# Nanobody mutations against a Dictyobacter PPOX class F420-dependent oxidoreductase

Target sequence: MSIEKEQASTPVSFDYLNGEQFILLKTFRKSGQAVPTPVWFAQDQGKLYITTMKGAAKVKRIHNNGSVLLAPCNRGGAVHGPEISGLGRELPLSEQPHAKEVLARKYGLLYKIIMTIGKLRKTQQTILEIQPGQ

Starting nanobody (both chains numbered sequentially, without an antibody scheme): QVQLVESGGGLVQAGGSLRLSCAASGFTISSYRSWWYRQAPGKEREWVAAITANGGSTWYADSVKGRFTISRDNAKNTVYLQMNSLKPEDTAVYYCNVHRIVNSDTAEQYWGQGTQVTVSA

Predicted structure:
């Protein structure tokens, strides 16, 4: 049996995401329907930080229902590891500087490009924090 | 049949305490995560606190950290919000929400009707 030991009884942990560039994040509509989106993420002290556009649909969905699912995926969203659950929230502005620093360390120049494009288009970014969930 | 009902709101002086209860009937909340939200007049609803289904982890908005405590008693089918050191800006209708993931494509949630908390100077 299996190189995967991701069982329902196993404590939830994000350690298996080490080395991954993308996760497929599922957020839920009010109807309960899942909406998958591939996203960048960075790990810090057992949590995940995700940068996204302020007011994006996934942010609104998390405000309504903080339950999320996630799995490691390629750029196109094809999953290649176990799906686990989490509890998400949008970080208040006072907590975002640390999360941005963590994301910048992981993605380097690419993160700077995304932030610059946002400034030129006058769009704001925000940060989602995902905790492991049960 | 399925209901989530908040209670414990009321009028209290600044510096006082209240304990809100969120009782479920028609279903068992032990498999549901829970959030408390609040909405003040003329403002958008804001998240206040969250707790995992088993109570193992809790989270709080910065505005309430150190003053509010979320907890649960799954045997009584109830989630609580203990509110200490209350301030006039805590005045709002407080809502309880429970939610869970049913499978890879579906989540389920219930909302309560809300309970009014008024904190006088």
């Amino acid at each position: 049996m299996s190189i995967e030991k991701e069982q329902a009884s196993t404590p939830v942990s994000f350690d298996y995401l080490n080395g991954e560039q993308f996760i497929l994040l599922k957020t839920f509509r009010k109807s309960g329907q899942a909406v998958p989106t591939p996203v960048w993420f960075a790990q810090d002290q057992g949590k995940l930080y995700i940068t996204t556009m302020k007011g994006a649909a996934k942010v609104k969905r998390i405000h309504n229902n903080g339950s999320v699912l996630l799995a490691p995926c390629n750029r196109g969203g094809a999953v290649h590891g176990p799906e686990i659950s989490g509890l998400g929230r949008e970080l208040p502005l006072s907590e975002q500087p640390h999360a941005k620093e963590v994301l910048a360390r992981k993605y380097g120049l690419l993160y700077k490009i995304i932030m610059t494009i946002g400034k030129l288009r006058k769009t704001q970014q925000t940060i989602l924090e995902i905790q492991p969930g049960q | 049949q399925v209901q989530l009902v908040e209670s414990g709101g009321g009028l209290v002086q600044a510096g006082g305490s209240l304990r809100l209860s969120c009782a479920a009937s028609g279903f068992t909340i032990s498999s549901y995560r829970s959030w408390w939200y609040r909405q003040a007049p003329g403002k958008e609803r804001e998240w206040v606190a969250a707790i995992t289904a088993n109570g193992g982890s809790t989270w709080y908005a910065d505005s309430v950290k150190g003053r509010f405590t979320i907890s649960r008693d799954n045997a009584k089918n109830t989630v609580y919000l203990q509110m200490n050191s209350l301030k006039p800006e805590d005045t709002a209708v407080y809502y309880c929400n429970v939610h869970r993931i049913v499978n890879s494509d579906t989540a389920e949630q219930y909302w309560g009707q809300g309970t009014q908390v008024t904190v006088s100077a």

All structures and outcomes here came from computational prediction, and no binding was measured.

## Round 1: S104D

S104D, in the binder's CDR3, gave a large predicted loss against the starting design. Ser104 had hydrogen-bonded to the target's Lys26 and Glu83, with its backbone also engaging Lys26. The aspartate variant could not be placed on the target with confidence. A carboxylate might seem a good partner for Lys26, but it would also sit near the negative Glu83, and it lacks serine's hydroxyl donor. Either could have contributed, and Ser104 was kept.

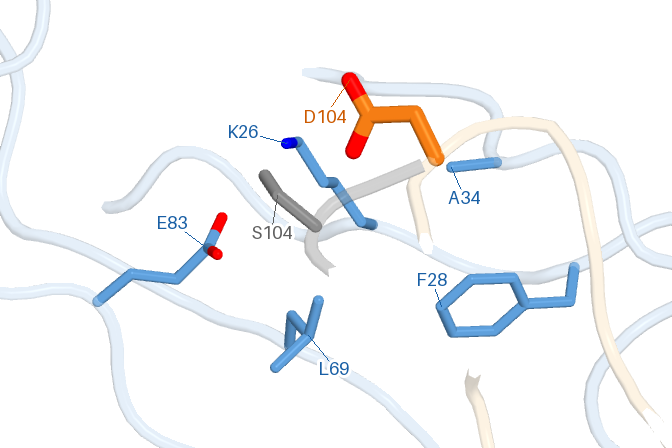
S104D laid onto the earlier pose near target Lys26 and Glu83, with the old side chain gray, the new one orange and target residues blue. These views use one predicted model apiece and draw its polar contacts as dashes; the discussion ignores those that don't recur across predictions.

## Round 2: R33N and H99A

With R33N in CDR1 and H99A in CDR3, the nanobody came out far ahead in the prediction. Arg33 had hydrogen-bonded to the target's Ser67, Ser85 and Gly86 backbone and rested against Gly133, while His99 had packed and hydrogen-bonded at Ser67. The shorter Asn33 lay against target Leu87, and Ala99 only grazed Asn65 and Ser67. The binder's Trp35 picked up contact with Ser67.

The design thus improved while giving up hydrogen bonds. Smaller side chains may have let it settle closer to these target strands, though neither mutation could be credited alone. Both entered the working design.

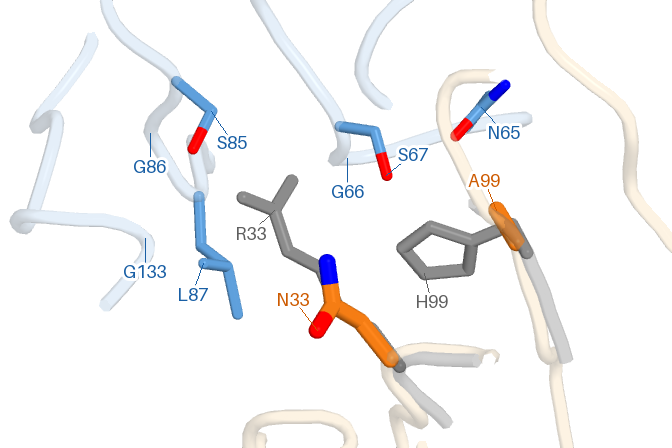
R33N and H99A beside target Asn65, Ser67, Ser85 and Leu87.

## Round 3: D105S

The predicted effect of D105S, in CDR3, was positive. Asp105 had formed a salt bridge with target Lys26 and a backbone-to-backbone hydrogen bond with Ala34. Ser105 kept the backbone bond without the salt bridge, and the binder's Trp35 lost its contact with Ser67.

The contacts did not explain the gain, although an exposed salt bridge often barely repays the cost of stripping water from its charges. The main-chain pairing seemed to be the more useful part of this position. Ser105 was carried forward.

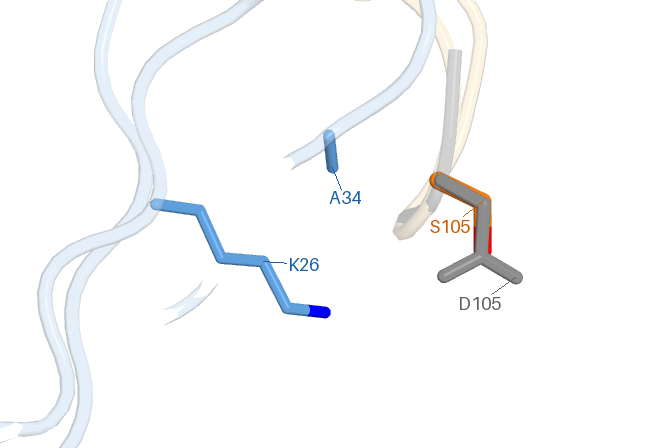
D105S with target Lys26 and Ala34.

## Round 4: S104W

S104W put the variant far behind the working design in the prediction. In place of serine's hydrogen bonds to target Lys26 and Glu83, there was no reliable binding arrangement at all. An indole was probably too large for this polar spot. Since both an acid and an aromatic had now fared badly, charge alone could not account for the position's sensitivity.

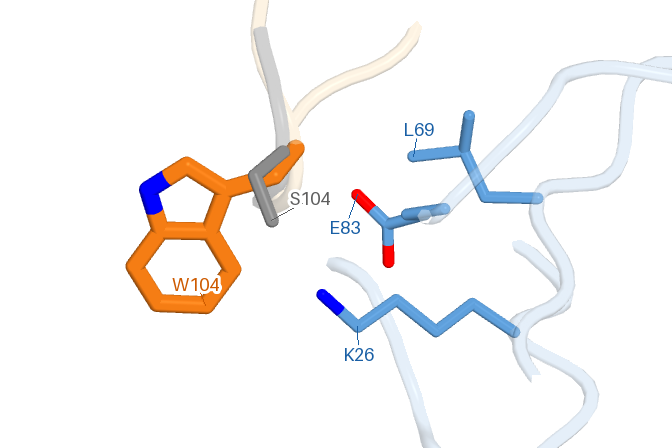
S104W laid onto the earlier pose, with target Lys26, Leu69 and Glu83.

## Round 5: W35Y and A99L

Pairing W35Y in CDR1 with A99L in CDR3 produced a large predicted loss. Trp35 had covered the target's Gly66 and Leu87. Tyr35 still met Leu87 and added a hydrogen bond to Ser67, but left Gly66. Leu99 pressed against Asn65 and Ser67, which alanine had only brushed, and the binder's Asn97 gained a hydrogen bond to Asn65.

Other contacts disappeared: binder Asn33 with target Leu87, Trp47 with Arg89, and the backbone hydrogen bond from Asp62 to Glu95. This suggested that the nanobody had shifted to accommodate the new residues, at the expense of its framework contacts. The two effects could not be separated, and both mutations were dropped.

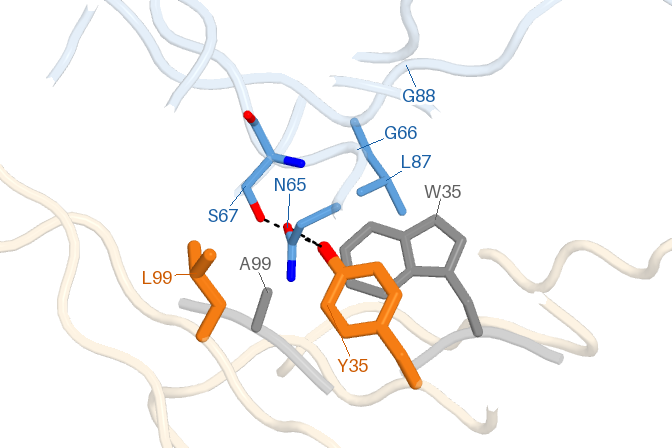
W35Y and A99L facing target Asn65, Gly66, Ser67 and Leu87.

## Round 6: W59V

A large predicted loss followed W59V in CDR2. Trp59 had lain across the target's Leu87 and Gln131, whereas the valine variant had no dependable pose. Valine is hydrophobic too, but short and branched, so the likely requirement was a broad surface able to reach both residues. The working design kept its tryptophan.

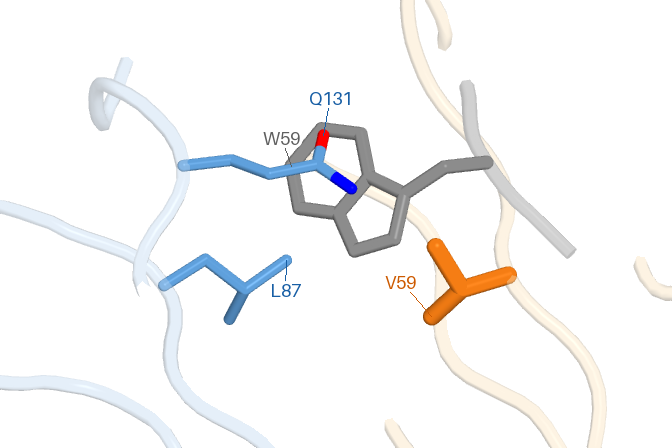
W59V next to target Leu87 and Gln131.

## Round 7: E108Y

E108Y, in CDR3, came out ahead in the prediction. Glu108 had made only glancing contact with target Asn65, and Tyr108 was similarly peripheral, skimming Ser31 and Asn65. No firm new interaction accounted for the gain. Removing a charge or steadying the CDR3 loop might have helped, but both were conjecture. Tyr108 joined the working design.

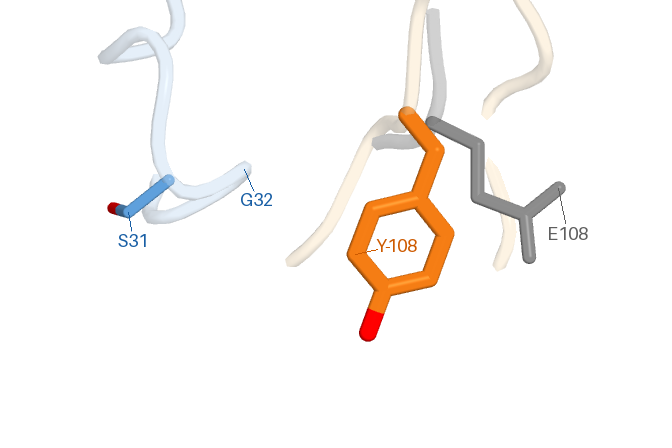
E108Y near target Ser31 and Gly32.

## Round 8: W35R

For W35R, the predicted effect was strongly negative. Arg35 retained the tryptophan's contact with target Gly66 and added a hydrogen bond to the Gly88 backbone, but no longer packed against Leu87. The backbone hydrogen bond from binder Asp62 to target Glu95 was lost as well.

This round isolated position 35. Glycine leaves the target backbone open to a flat ring, and the nearby leucine favors a nonpolar partner. Of the residues tried, only tryptophan covered both, which probably mattered more than the hydrogen bond that arginine or tyrosine offered. Trp35 stayed.

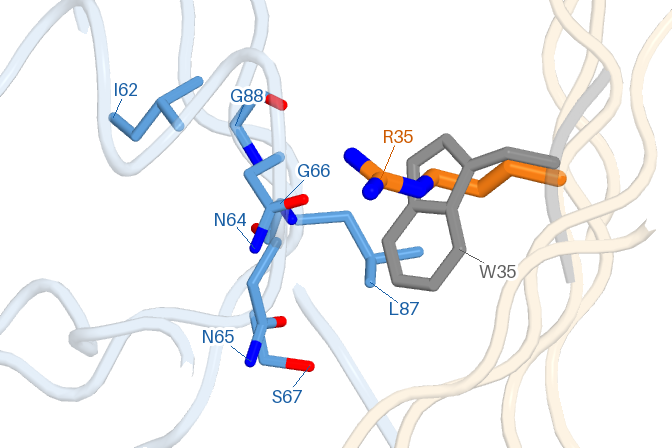
W35R among target Gly66, Leu87 and Gly88.

## Round 9: A99Y and I101L

The CDR3 pair A99Y and I101L fell far behind in the prediction. Ala99 had sat lightly by the target's Asn65 and Ser67, and Ile101 had packed against Ser67 and Leu69. With both changed, the placement of the nanobody became uncertain.

Crowding by tyrosine would fit the earlier rounds, in which the designs with histidine or leucine at 99 trailed those with alanine. However, position 99 never changed alone, and leucine's different branching at 101 could also have spoiled the fit. Neither mutation was kept.

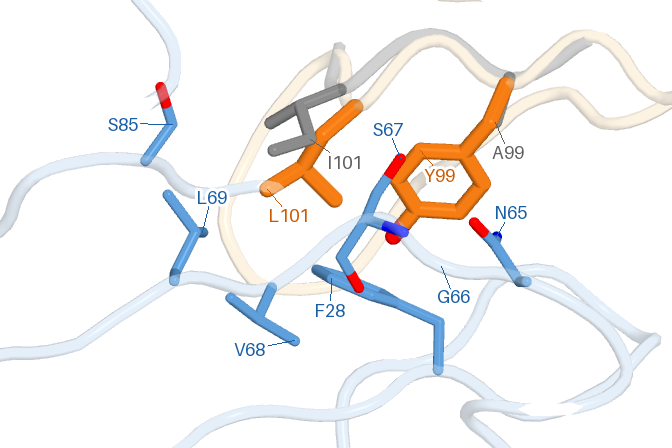
A99Y and I101L laid onto the earlier pose, with target Phe28, Asn65, Ser67 and Leu69.

## Round 10: W59H and S105K

W59H in CDR2 together with S105K in CDR3 brought a predicted loss. In the working design, Trp59 packed against target Leu87 and Gln131 and hydrogen-bonded to the latter. His59 retained only the packing against Gln131. Lys105 preserved the backbone pairing with Ala34, as aspartate and serine had. New contacts from binder Asn33 and Trp35 to target Ser67, and from Thr52 to Gly133, did not make up the difference.

The smaller ring's failure to reach Leu87 was a plausible cause, consistent with W59V. A positive charge near target Lys26 might also have hurt. The working design was unchanged.

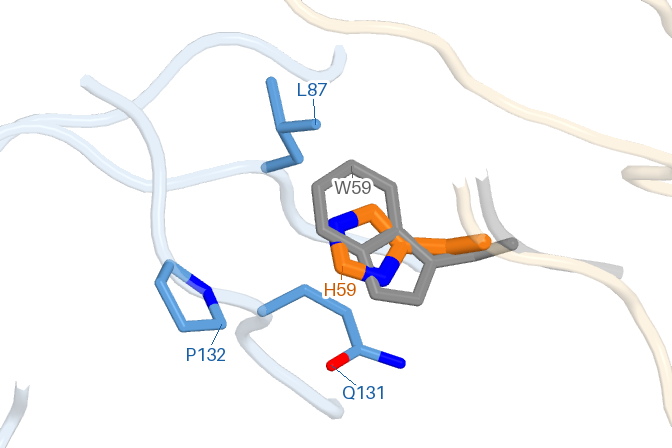
W59H with target Leu87, Gln131 and Pro132.

## Round 11: I51M

I51M, in CDR2, left the prediction essentially level. Isoleucine and methionine alike made only marginal contact with target Leu87. Binder Trp35 regained contact with Ser67, and Ser104 recovered a hydrogen bond to Glu83 that the working design by then lacked, with no evident benefit. Position 51 usually points into a nanobody's core, which may explain why a hydrophobic swap mattered little. Ile51 was retained.

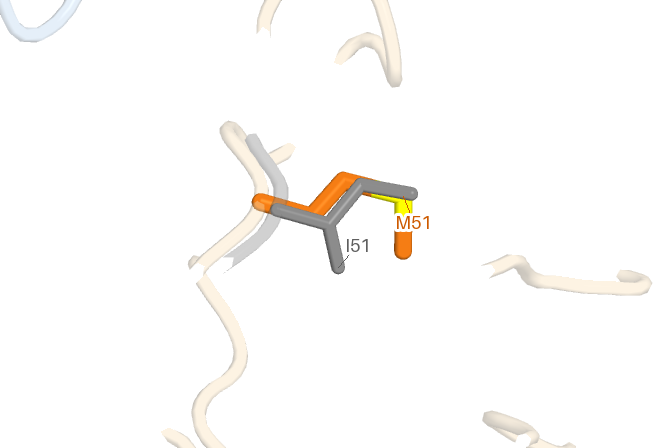
I51M, with no target residue close enough to be drawn.

## Round 12: I101P

The CDR3 mutation I101P caused a large predicted loss. Ile101 had packed against the target's Ser67 and Leu69, and the proline variant yielded no trustworthy complex. Proline has less reach, lacks a backbone NH and restricts the chain, so it may have disturbed both packing and loop shape. Along with round 9, this argued for leaving isoleucine in place.

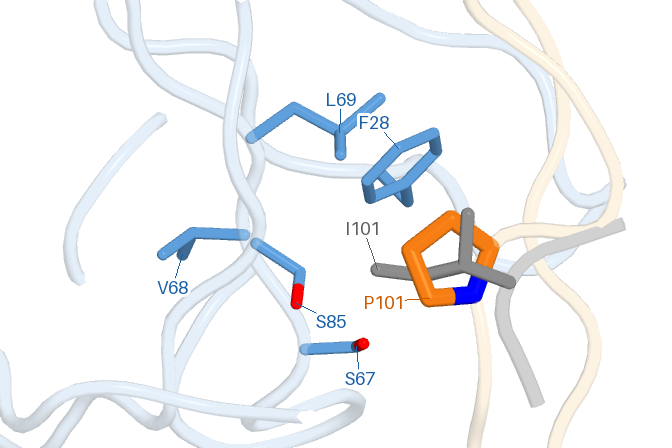
I101P beside target Phe28, Ser67 and Leu69.

## Round 13: T52Q

The predicted effect of T52Q, in CDR2, was about neutral. Thr52 had only brushed target Leu87 and Gln134. The longer Gln52 hydrogen-bonded to the backbones of Pro132 and Gly133 and packed against Gln134. These residues end the target chain and may be mobile, so holding them could cost as much as it returned. The mutation was not adopted.

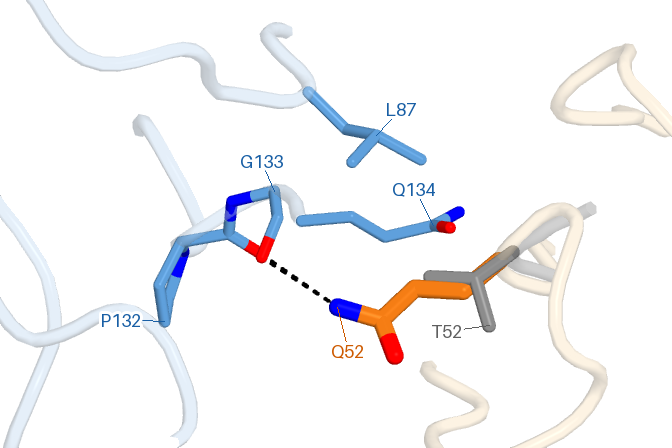
T52Q with target Leu87, Pro132, Gly133 and Gln134.

## Round 14: N33E and S104M

Combining N33E in CDR1 with S104M in CDR3 left the variant far behind in the prediction. Asn33 had rested against target Leu87, and the Ser104 backbone had hydrogen-bonded to Lys26. No convincing pose remained after the change.

Glutamate would bring a charge next to a hydrophobic residue, while methionine was another larger replacement for Ser104. Limited room at 104 would fit all the substitutions tried there, though this round could not apportion the loss. Both mutations were discarded.

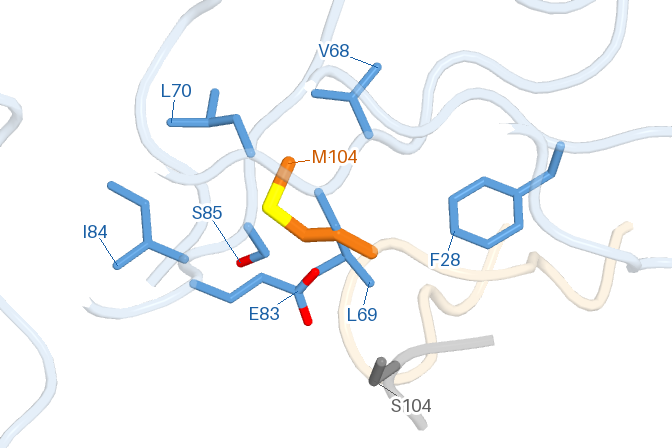
S104M laid onto the earlier pose, with target Leu69, Glu83 and Ser85.

## Round 15: N103P

N103P, in CDR3, resulted in a large predicted loss. Asn103 had scarcely met target Leu69, and Pro103 made no consistent target contact. Its neighbors, however, lost their main-chain hydrogen bonds: binder Ser104 to target Lys26, and Ser105 to Ala34. New packing of binder Thr52 against Gly133 and Ile101 against Val68 did not compensate. Proline probably reshaped the loop that presented those backbone groups, so Asn103 stayed.

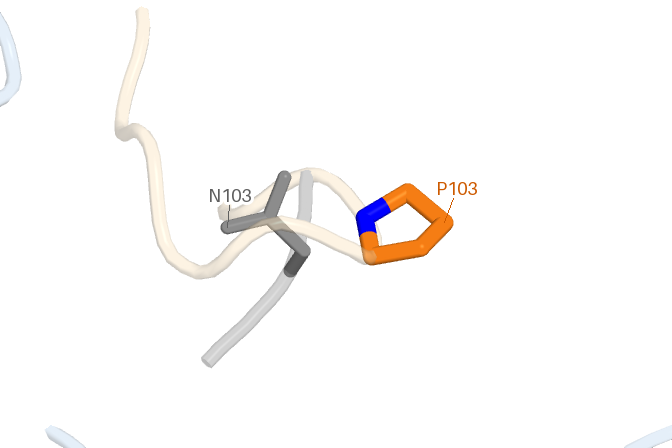
N103P, shown without target residues because none lay close enough.

## The final design

The best design carried R33N, H99A, D105S and E108Y. It came out far ahead of the start in the prediction, with a confidently modelled interface.

Final sequence: QVQLVESGGGLVQAGGSLRLSCAASGFTISSYNSWWYRQAPGKEREWVAAITANGGSTWYADSVKGRFTISRDNAKNTVYLQMNSLKPEDTAVYYCNVARIVNSSTAYQYWGQGTQVTVSA

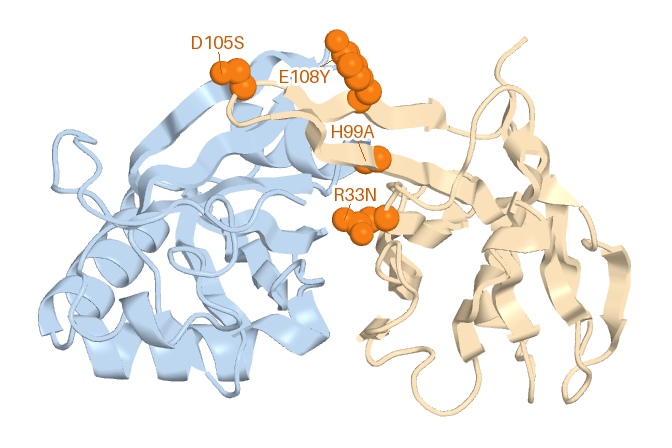
The final complex, with the target pale blue, the binder pale orange and side chains that differ from the start as orange spheres.

## What the predictions favored

The predictions favored broad aromatic cover around target Leu87, supplied by binder Trp35 at Gly66 and Trp59 at Gln131. They also favored a CDR3 with Ile101 against target Ser67 and Leu69, and with the backbones of Ser104, Ser105 and Ala107 bonded to Lys26, Ala34 and Gly32, respectively. Ala107 also packed against Phe28. Small, neutral serine was preferred at 104 and 105, and tyrosine beat glutamate at 108. The compact Asn33 and Ala99 were supported as a pair.

Several supporting contacts were never tested by mutation: binder Glu44 in a salt bridge with target Lys54, Trp47 against Arg89, Gln109 against Asn65, and Trp111 packed and hydrogen-bonded at Asn64. Binder Asp62 bonded to target Glu95 through its backbone, despite their like charges.

The predictions disfavored replacing either Trp35 or Trp59, enlarging 104, proline at 101 or 103 and, less certainly, bulk at 99. Extra side-chain hydrogen bonds and salt bridges were a poor guide to improvement, which appeared to depend more on close fit and an intact CDR3 backbone.